Target, a class II cytochrome c from Thioalkalivibrio: MKGNFNRAAFILPEKENHNMKKLFLRSLPVALLGAMMMTGTAQAVDPEDAIEYRQGVFKAFSWNFGPMAGMAQGEIPFNEEMFLERADQLARLADMPWQGFTEGSDLGETDAMMEVWEDQETWEQKIADFEEEVSRMTALIDEGADEMQLRRQAGEIGQSCKACHDSFRAD

Starting minibinder, 85 residues: MKRVTESQIEELKQVLEDRLEELEQYIEENPDDVTDSIKFMFEYSKKILKLFEDALEEYENSKDEDDRDEALDIIDELYYIYVPL

This is the structural model for those sequences.
């Protein structure tokens, strides 16, 4: 049975802090009913929810990449099974954060700079660079690369993380 | 290369401590669900928090500028890995 998306599931909770707005809304219900149902408040993703979404995905990045980086740098012993498991999970996550950078989500609990939205060319290039380095890890694993090759590629992934943060993270 | 500020160092400390505390709590509350992956992450999280704490102590207490720079390099790297945008 195919699941059916009900747009009514995007319920905009009524934020009522102002009695004057209630009075105004009551004077308009007939004329604007169709417009509210068509374009309404259900269109906007709350910027706070977008920030929380991308930060959650980045937490999943660190869960997987942190140990890979630690193994690559010799901070912990190389464990091939755990490295490969983390690399597979990182590859599955690699394209997920970017949808959380919605317009207006530079405001709030975030260190993301305005340049994310103002310099889309550089932003998209840094994303592509990161995703390419993760794809290169997947290719190396599929080819049976040895420990030193895997550790070196984790270093390249780390450099792509750093490059993006240097360009788009506020101090 | 941007260097972490004292505020960012404190943020990183909180992130690493919270990760370890959450794993410890998960293990205590779910003893039948502790996989090899969770055990690995718990042991890793202890090692990475220790690495951070040792680097922070070196950064704060060493008089050797090269040693402090190396310690701060470690902290910078942990910061961009663990603190989300």
């Amino acid at each position: 049975m195919k699941g059916n998306f009900n747009r009514a599931a995007f319920i905009l909770p009524e934020k009522e802090n102002h009695n004057m707005k209630k009075l105004f809304l009551r004077s308009l219900p007939v004329a604007l009913l169709g417009a509210m149902m068509m374009t309404g408040t259900a269109q906007a993703v709350d910027p706070e929810d977008a920030i929380e979404y991308r930060q959650g995905v980045f937490k999943a990045f660190s869960w997987n990449f942190g140990p890979m980086a630690g193994m690559a740098q010799g901070e912990i012993p190389f464990n091939e099974e755990m490295f490969l498991e983390r690399a597979d999970q990182l590859a599955r996550l690699a394209d997920m954060p970017w949808q959380g950078f919605t317009e207006g989500s530079d405001l709030g609990e975030t260190d993301a700079m305005m340049e994310v939205w103002e310099d889309q060319e550089t932003w998209e290039q840094k994303i592509a660079d990161f995703e390419e380095e993760v794809s290169r890890m997947t290719a190396l694993i599929d080819e049976g690369a040895d420990e030193m090759q895997l550790r070196r590629q984790a270093g390249e992934i780390g450099q792509s993380c750093k490059a993006c943060h240097d360009s788009f993270r506020a101090d | 290369m941007k260097r972490v500020t004292e505020s960012q160092i404190e943020e990183l400390k909180q992130v690493l401590e919270d990760r370890l505390e959450e794993l410890e709590q998960y293990i205590e509350e779910n003893p039948d669900d502790v996989t090899d992956s969770i055990k690995f992450m718990f042991e890793y999280s202890k090692k990475i928090l220790k690495l951070f704490e040792d680097a922070l102590e070196e950064y704060e207490n060493s008089k050797d500028e090269d040693d402090r720079d190396e310690a701060l390099d470690i902290i910078d790297e942990l910061y961009y890995i663990y603190v989300p945008l």

The site is mostly helical. The binder's second helix lies against the target's Trp63, Pro67 and Ile76, while its third helix and tail reach the target's Ser62, Phe58 and the stretch from Cys161 to Arg169. All structures and effects here are computed predictions, plausible but untested by experiment. Each design makes swaps in the parent, the best binder up to that point.

## Positions 1 and 44

What comes of swapping methionine 1 to glutamate and tyrosine 44 to phenylalanine?

Prediction: The design binds better in the model and becomes the parent. In the binder's second helix, Phe44 still rests on the target's Gly66, Pro67 and Ile76, giving up only the hydrogen bond to the Gly66 backbone. Binder residue 1 grazes the target before and after. A plain ring may suit the nonpolar patch, but neither swap is tested alone.

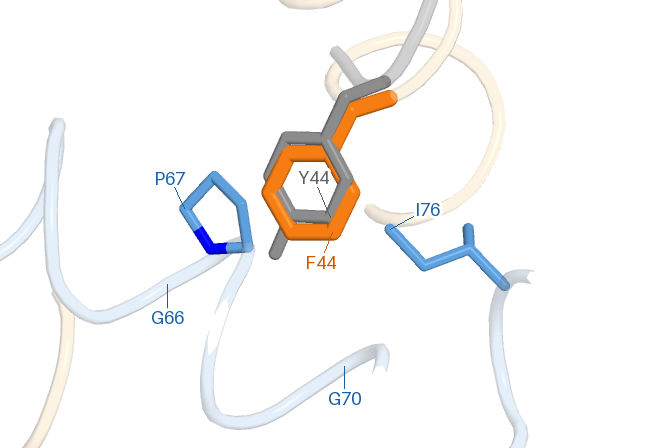
Tyrosine 44 to phenylalanine, with the old side chain gray, the new one orange, and the target's Gly66, Pro67, Gly70 and Ile76 blue. Throughout, dashed lines are the polar contacts of just the one model drawn; the text counts only contacts that most of the models share.

## Positions 8 and 40

How does the binder fare with glutamine 8 to glutamate and phenylalanine 40 to lysine?

Prediction: It is predicted to bind far worse, so the parent stays. The binder's Phe40, in the second helix, covers the target's Pro67, Met71, Ile76 and Met82; lysine trades that packing for a salt bridge to the target's Glu81. In the first helix, binder residue 8 loses its hydrogen bond to the backbone of the target's Ala170. Either loss could contribute.

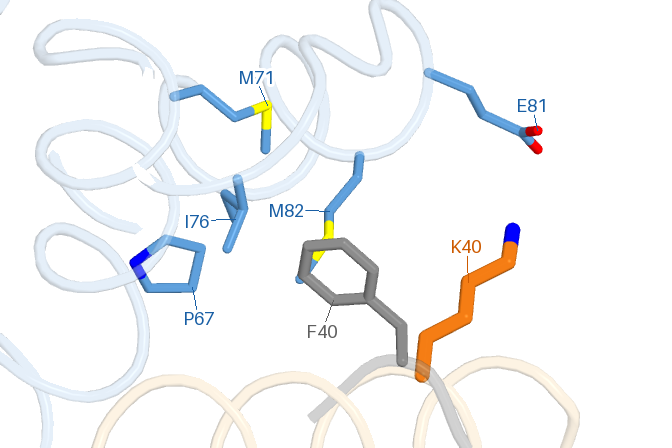
Phenylalanine 40 to lysine, beside the target's Pro67, Met71, Ile76, Glu81 and Met82.

## Position 82

What does swapping tyrosine 82 to leucine do?

Prediction: Much worse binding is expected, and the swap is dropped. Tyr82, in the binder's third helix, lies against the target's Ser62, whereas leucine only brushes that residue and Gly66. A broad ring probably reaches these small residues more easily than a shorter, branched side chain.

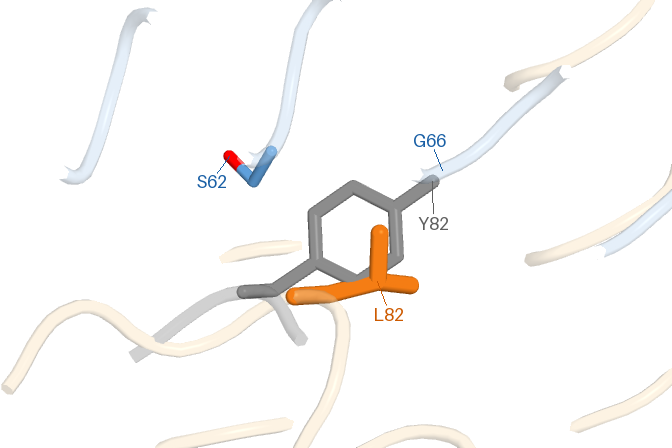
Tyrosine 82 to leucine, near the target's Ser62 and Gly66.

## Position 40

What if the only swap is phenylalanine 40 to asparagine?

Prediction: This design is predicted to bind worse and is set aside. The binder's Asn40 finds no lasting partner, leaving the target's Pro67, Met71, Ile76 and Met82 without the ring that covered them. This suggests that the patch needs a sizeable hydrophobic side chain.

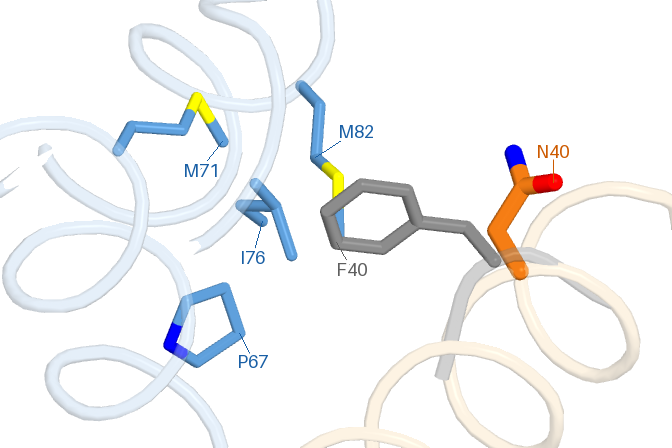
Phenylalanine 40 to asparagine, with the target's Pro67, Met71, Ile76 and Met82.

## Position 84

How does the tail respond to swapping proline 84 to glutamine?

Prediction: Modelled binding is far worse, and proline stays. The binder's Pro84 sits against the target's Gln55 and Phe58. The variant cannot be placed reliably on the target, so its contacts are unknown. Proline may both supply a nonpolar surface and hold the tail in shape.

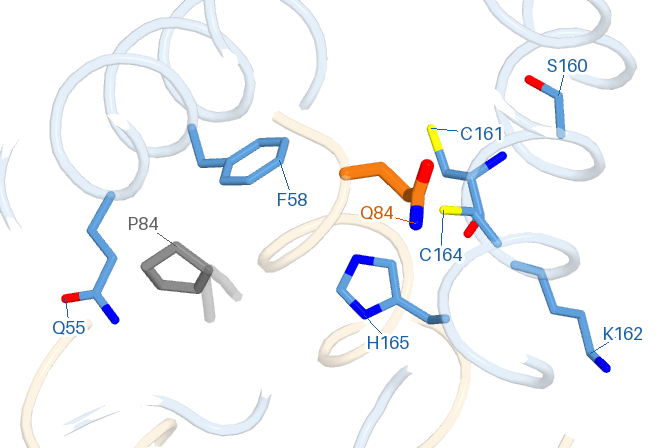
Proline 84 to glutamine, laid onto the parent's pose near the target's Gln55, Phe58, Cys161 and His165.

## Position 44

What follows from swapping phenylalanine 44 to tryptophan?

Prediction: The design is predicted to bind about as well, so the parent keeps Phe44. Tryptophan retains the packing against the target's Gly66, Pro67 and Ile76 and also reaches Gly70. There appears to be room for a larger ring, but no clear reward for it.

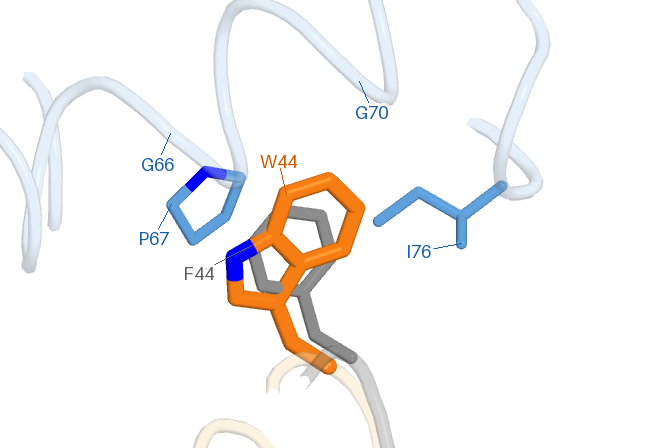
Phenylalanine 44 to tryptophan, against the target's Gly66, Pro67, Gly70 and Ile76.

## Position 19

What is the effect of swapping arginine 19 to glutamine?

Prediction: Computed binding hardly changes, and the parent stands. Arg19, in the binder's first helix, hydrogen-bonds to the target's Ser62 and leans on Trp63; glutamine does neither. Those contacts may be dispensable, or offset by new ones, such as a backbone hydrogen bond from the binder's Ile81 to the target's Ser62.

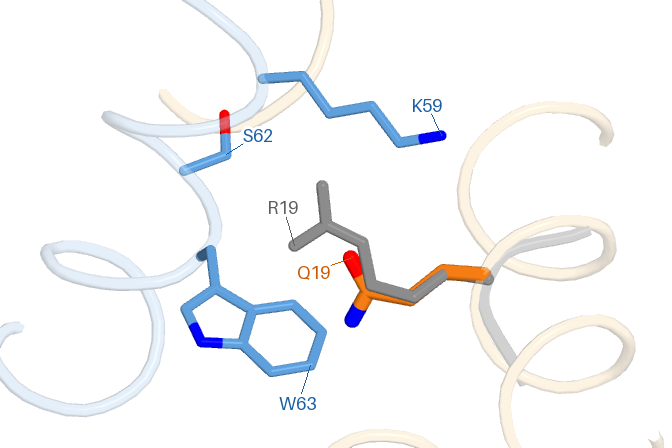
Arginine 19 to glutamine, near the target's Lys59, Ser62 and Trp63.

## Position 80

How does swapping tyrosine 80 to isoleucine turn out?

Prediction: Better binding is predicted, and this design is the new parent. In the binder's third helix, Ile80 meets the target's Cys161, Lys162 and His165 as tyrosine does, though a backbone hydrogen bond to His165 disappears. The contacts do not readily explain the gain; a compact aliphatic side chain may simply fit more comfortably.

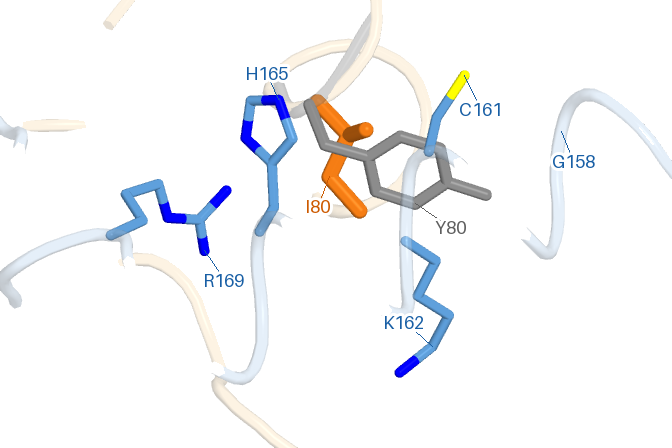
Tyrosine 80 to isoleucine, among the target's Cys161, Lys162, His165 and Arg169.

## Position 77

What happens on swapping glutamate 77 to serine?

Prediction: Binding is expected to stay much the same, and the swap is not kept. Glu77, in the binder's third helix, hydrogen-bonds to the target's Gln73, while the shorter serine makes no stable contact. That bond probably adds little, as is common when water can satisfy both partners.

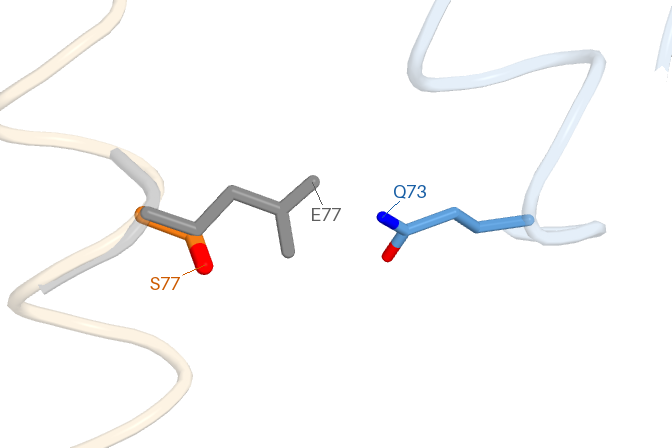
Glutamate 77 to serine, beside the target's Gln73.

## Position 32

What about aspartate 32 to glycine?

Prediction: The design comes out level in predicted binding, leaving the parent in place. Residue 32 lies in the loop between the binder's first two helices and has no lasting hold on the target in either form, which fits the lack of effect.

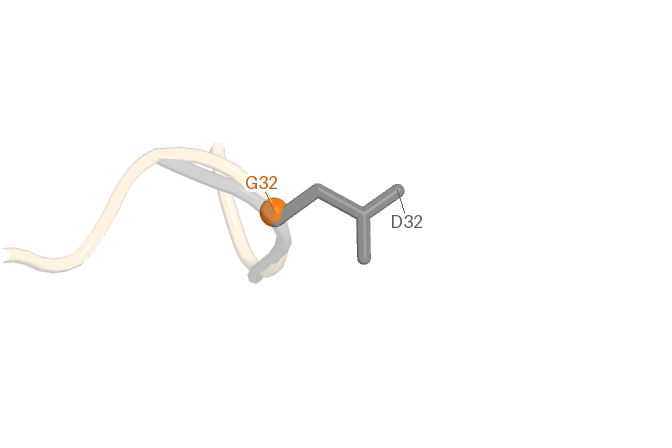
Aspartate 32 to glycine, with no target residue close enough to draw.

## Position 85

Where does swapping leucine 85 to isoleucine leave the binder?

Prediction: It is predicted to bind similarly, and leucine stays. Either side chain at the binder's tip nestles against the target's Phe101, His165 and Arg169. Isoleucine exchanges the target's Phe58 and Asp111 for Ala112, and a backbone hydrogen bond moves from the target's Arg54 to Gln55. The pocket seems to accept both shapes.

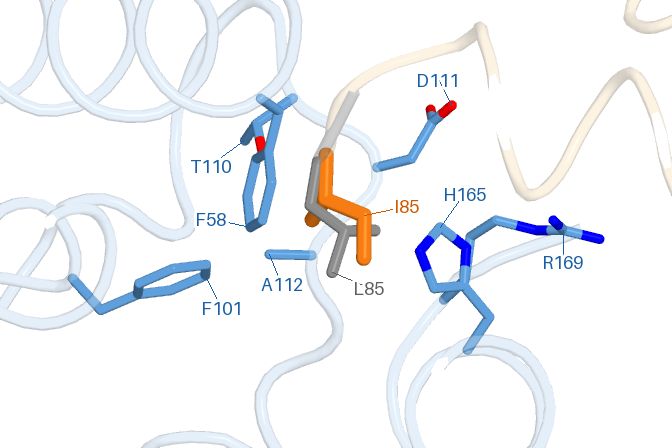
Leucine 85 to isoleucine, among the target's Phe58, Phe101, Thr110, His165 and Arg169.

## Positions 20, 40 and 80

What do leucine 20 to glutamine, phenylalanine 40 to glutamate and isoleucine 80 to tyrosine do together?

Prediction: The combination is predicted to bind far worse and is discarded. The binder's Glu40 only skims the target's Met82, losing the ring's hydrophobic packing. The binder's Tyr80 keeps the same partners but undoes an earlier gain. Binder residue 20 has no steady target contact either way, though a polar group there might unsettle the fold. The loss at 40 fits earlier designs, but its share cannot be separated.

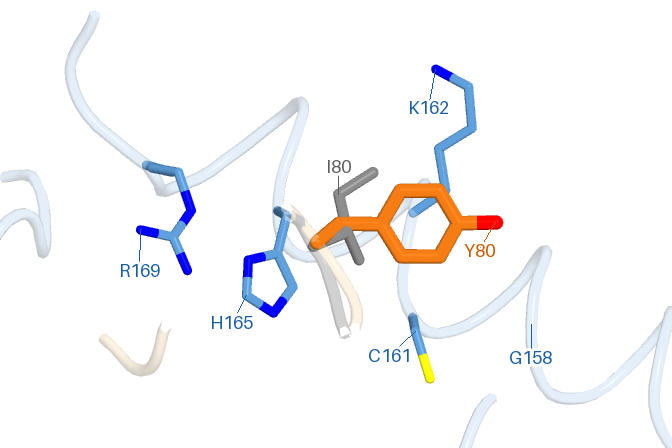
Isoleucine 80 to tyrosine, with the target's Cys161, Lys162, His165 and Arg169.

## Positions 11, 19 and 41

What results from glutamate 11 to lysine, arginine 19 to glutamine and methionine 41 to glutamine?

Prediction: This design is predicted to bind better, and all three swaps pass into the parent. In the binder's second helix, Met41 touches the target's Trp63 and Pro67. Glutamine lets go of Pro67 but stays against Trp63, adding hydrogen bonds to its backbone and to the target's Arg86.

In the binder's first helix, Lys11 removes a negative charge close to the target's Asp111, while Gln19 gives up the bond to the target's Ser62. Since the swap at 19 is neutral in an earlier parent, the new bonds and reduced repulsion are the likelier causes, though neither is isolated.

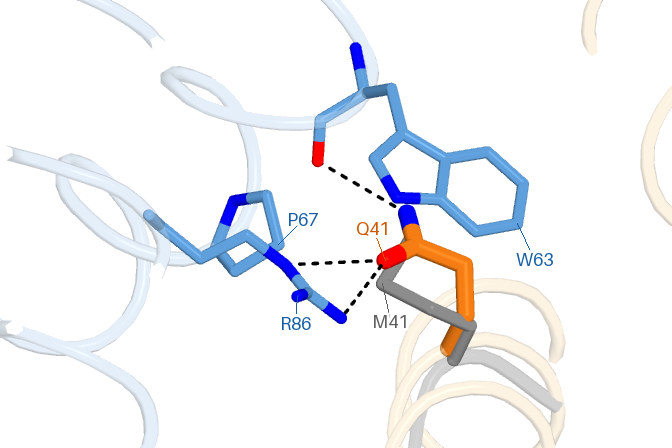
Methionine 41 to glutamine, beside the target's Trp63, Pro67 and Arg86.

## Position 8

How does a design with glutamine 8 to tyrosine compare?

Prediction: It binds worse in the model, so glutamine remains. The binder's Gln8 hydrogen-bonds to the backbone of the target's Ala170, and tyrosine offers no replacement contact. The binder's Lys2 also loses its grip on the target's Asp166, Arg169 and Asp171, suggesting that Gln8 helps position this end of the binder.

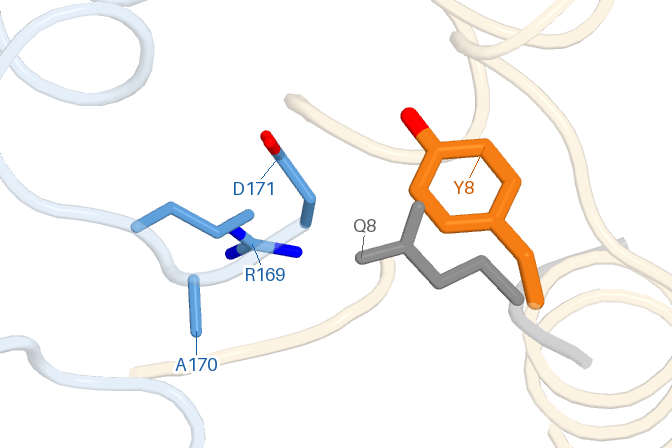
Glutamine 8 to tyrosine, near the target's Arg169, Ala170 and Asp171.

## Positions 81, 82 and 85

What comes of combining isoleucine 81 to tyrosine, tyrosine 82 to leucine and leucine 85 to glutamate?

Prediction: Far worse binding is predicted, and the parent is retained. The binder's Ile81 and Tyr82 normally press on the target's Ser62, and the binder's Leu85 lies by the target's Phe101 and Asp111. No dependable bound structure emerges for the variant. Leucine at 82 is already costly alone, and glutamate at 85 would plausibly add trouble by putting negative charge into a partly nonpolar pocket beside an aspartate.

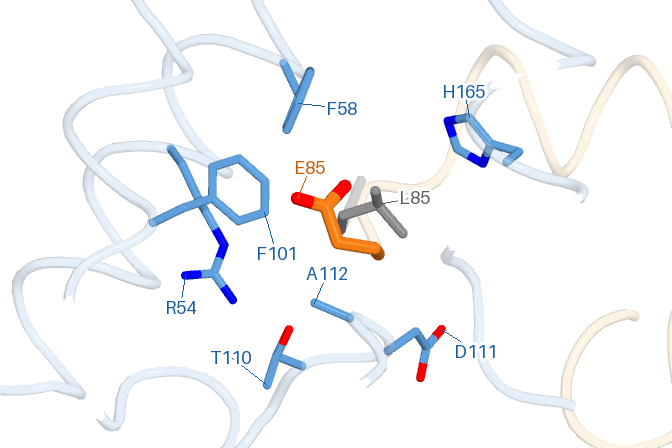
Leucine 85 to glutamate, laid onto the parent's pose among the target's Arg54, Phe58, Phe101, Asp111 and His165.

## The resulting binder

The best design is predicted to bind far better than the start. It carries methionine 1 to glutamate, glutamate 11 to lysine, arginine 19 to glutamine, methionine 41 to glutamine, tyrosine 44 to phenylalanine and tyrosine 80 to isoleucine.

Its sequence: EKRVTESQIEKLKQVLEDQLEELEQYIEENPDDVTDSIKFQFEFSKKILKLFEDALEEYENSKDEDDRDEALDIIDELYIIYVPL

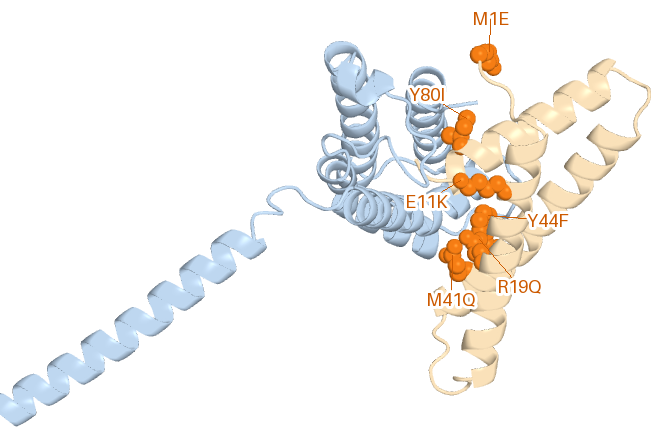
The whole final complex, with the target pale blue, the binder pale orange and the side chains that differ from the start as orange spheres.

## What does this target want from a binder?

The predictions favor hydrophobic rings over the target's Pro67 and Ile76: phenylalanine at binder position 40, and phenylalanine or tryptophan at 44. Toward the binder's tail, they favor isoleucine over tyrosine at 80, tyrosine at 82, proline at 84, and leucine or isoleucine at 85.

Among polar binder residues, they favor Gln8, which reaches the target's backbone. Gln41, which does likewise, and Lys11, which avoids repelling the target's Asp111, are supported only as part of a group. Binder positions 19, 32 and 77 tolerate the swaps tried.

The changes to avoid, on these predictions, are a polar or charged residue at binder position 40, tyrosine at 8, leucine at 82 and glutamine at 84.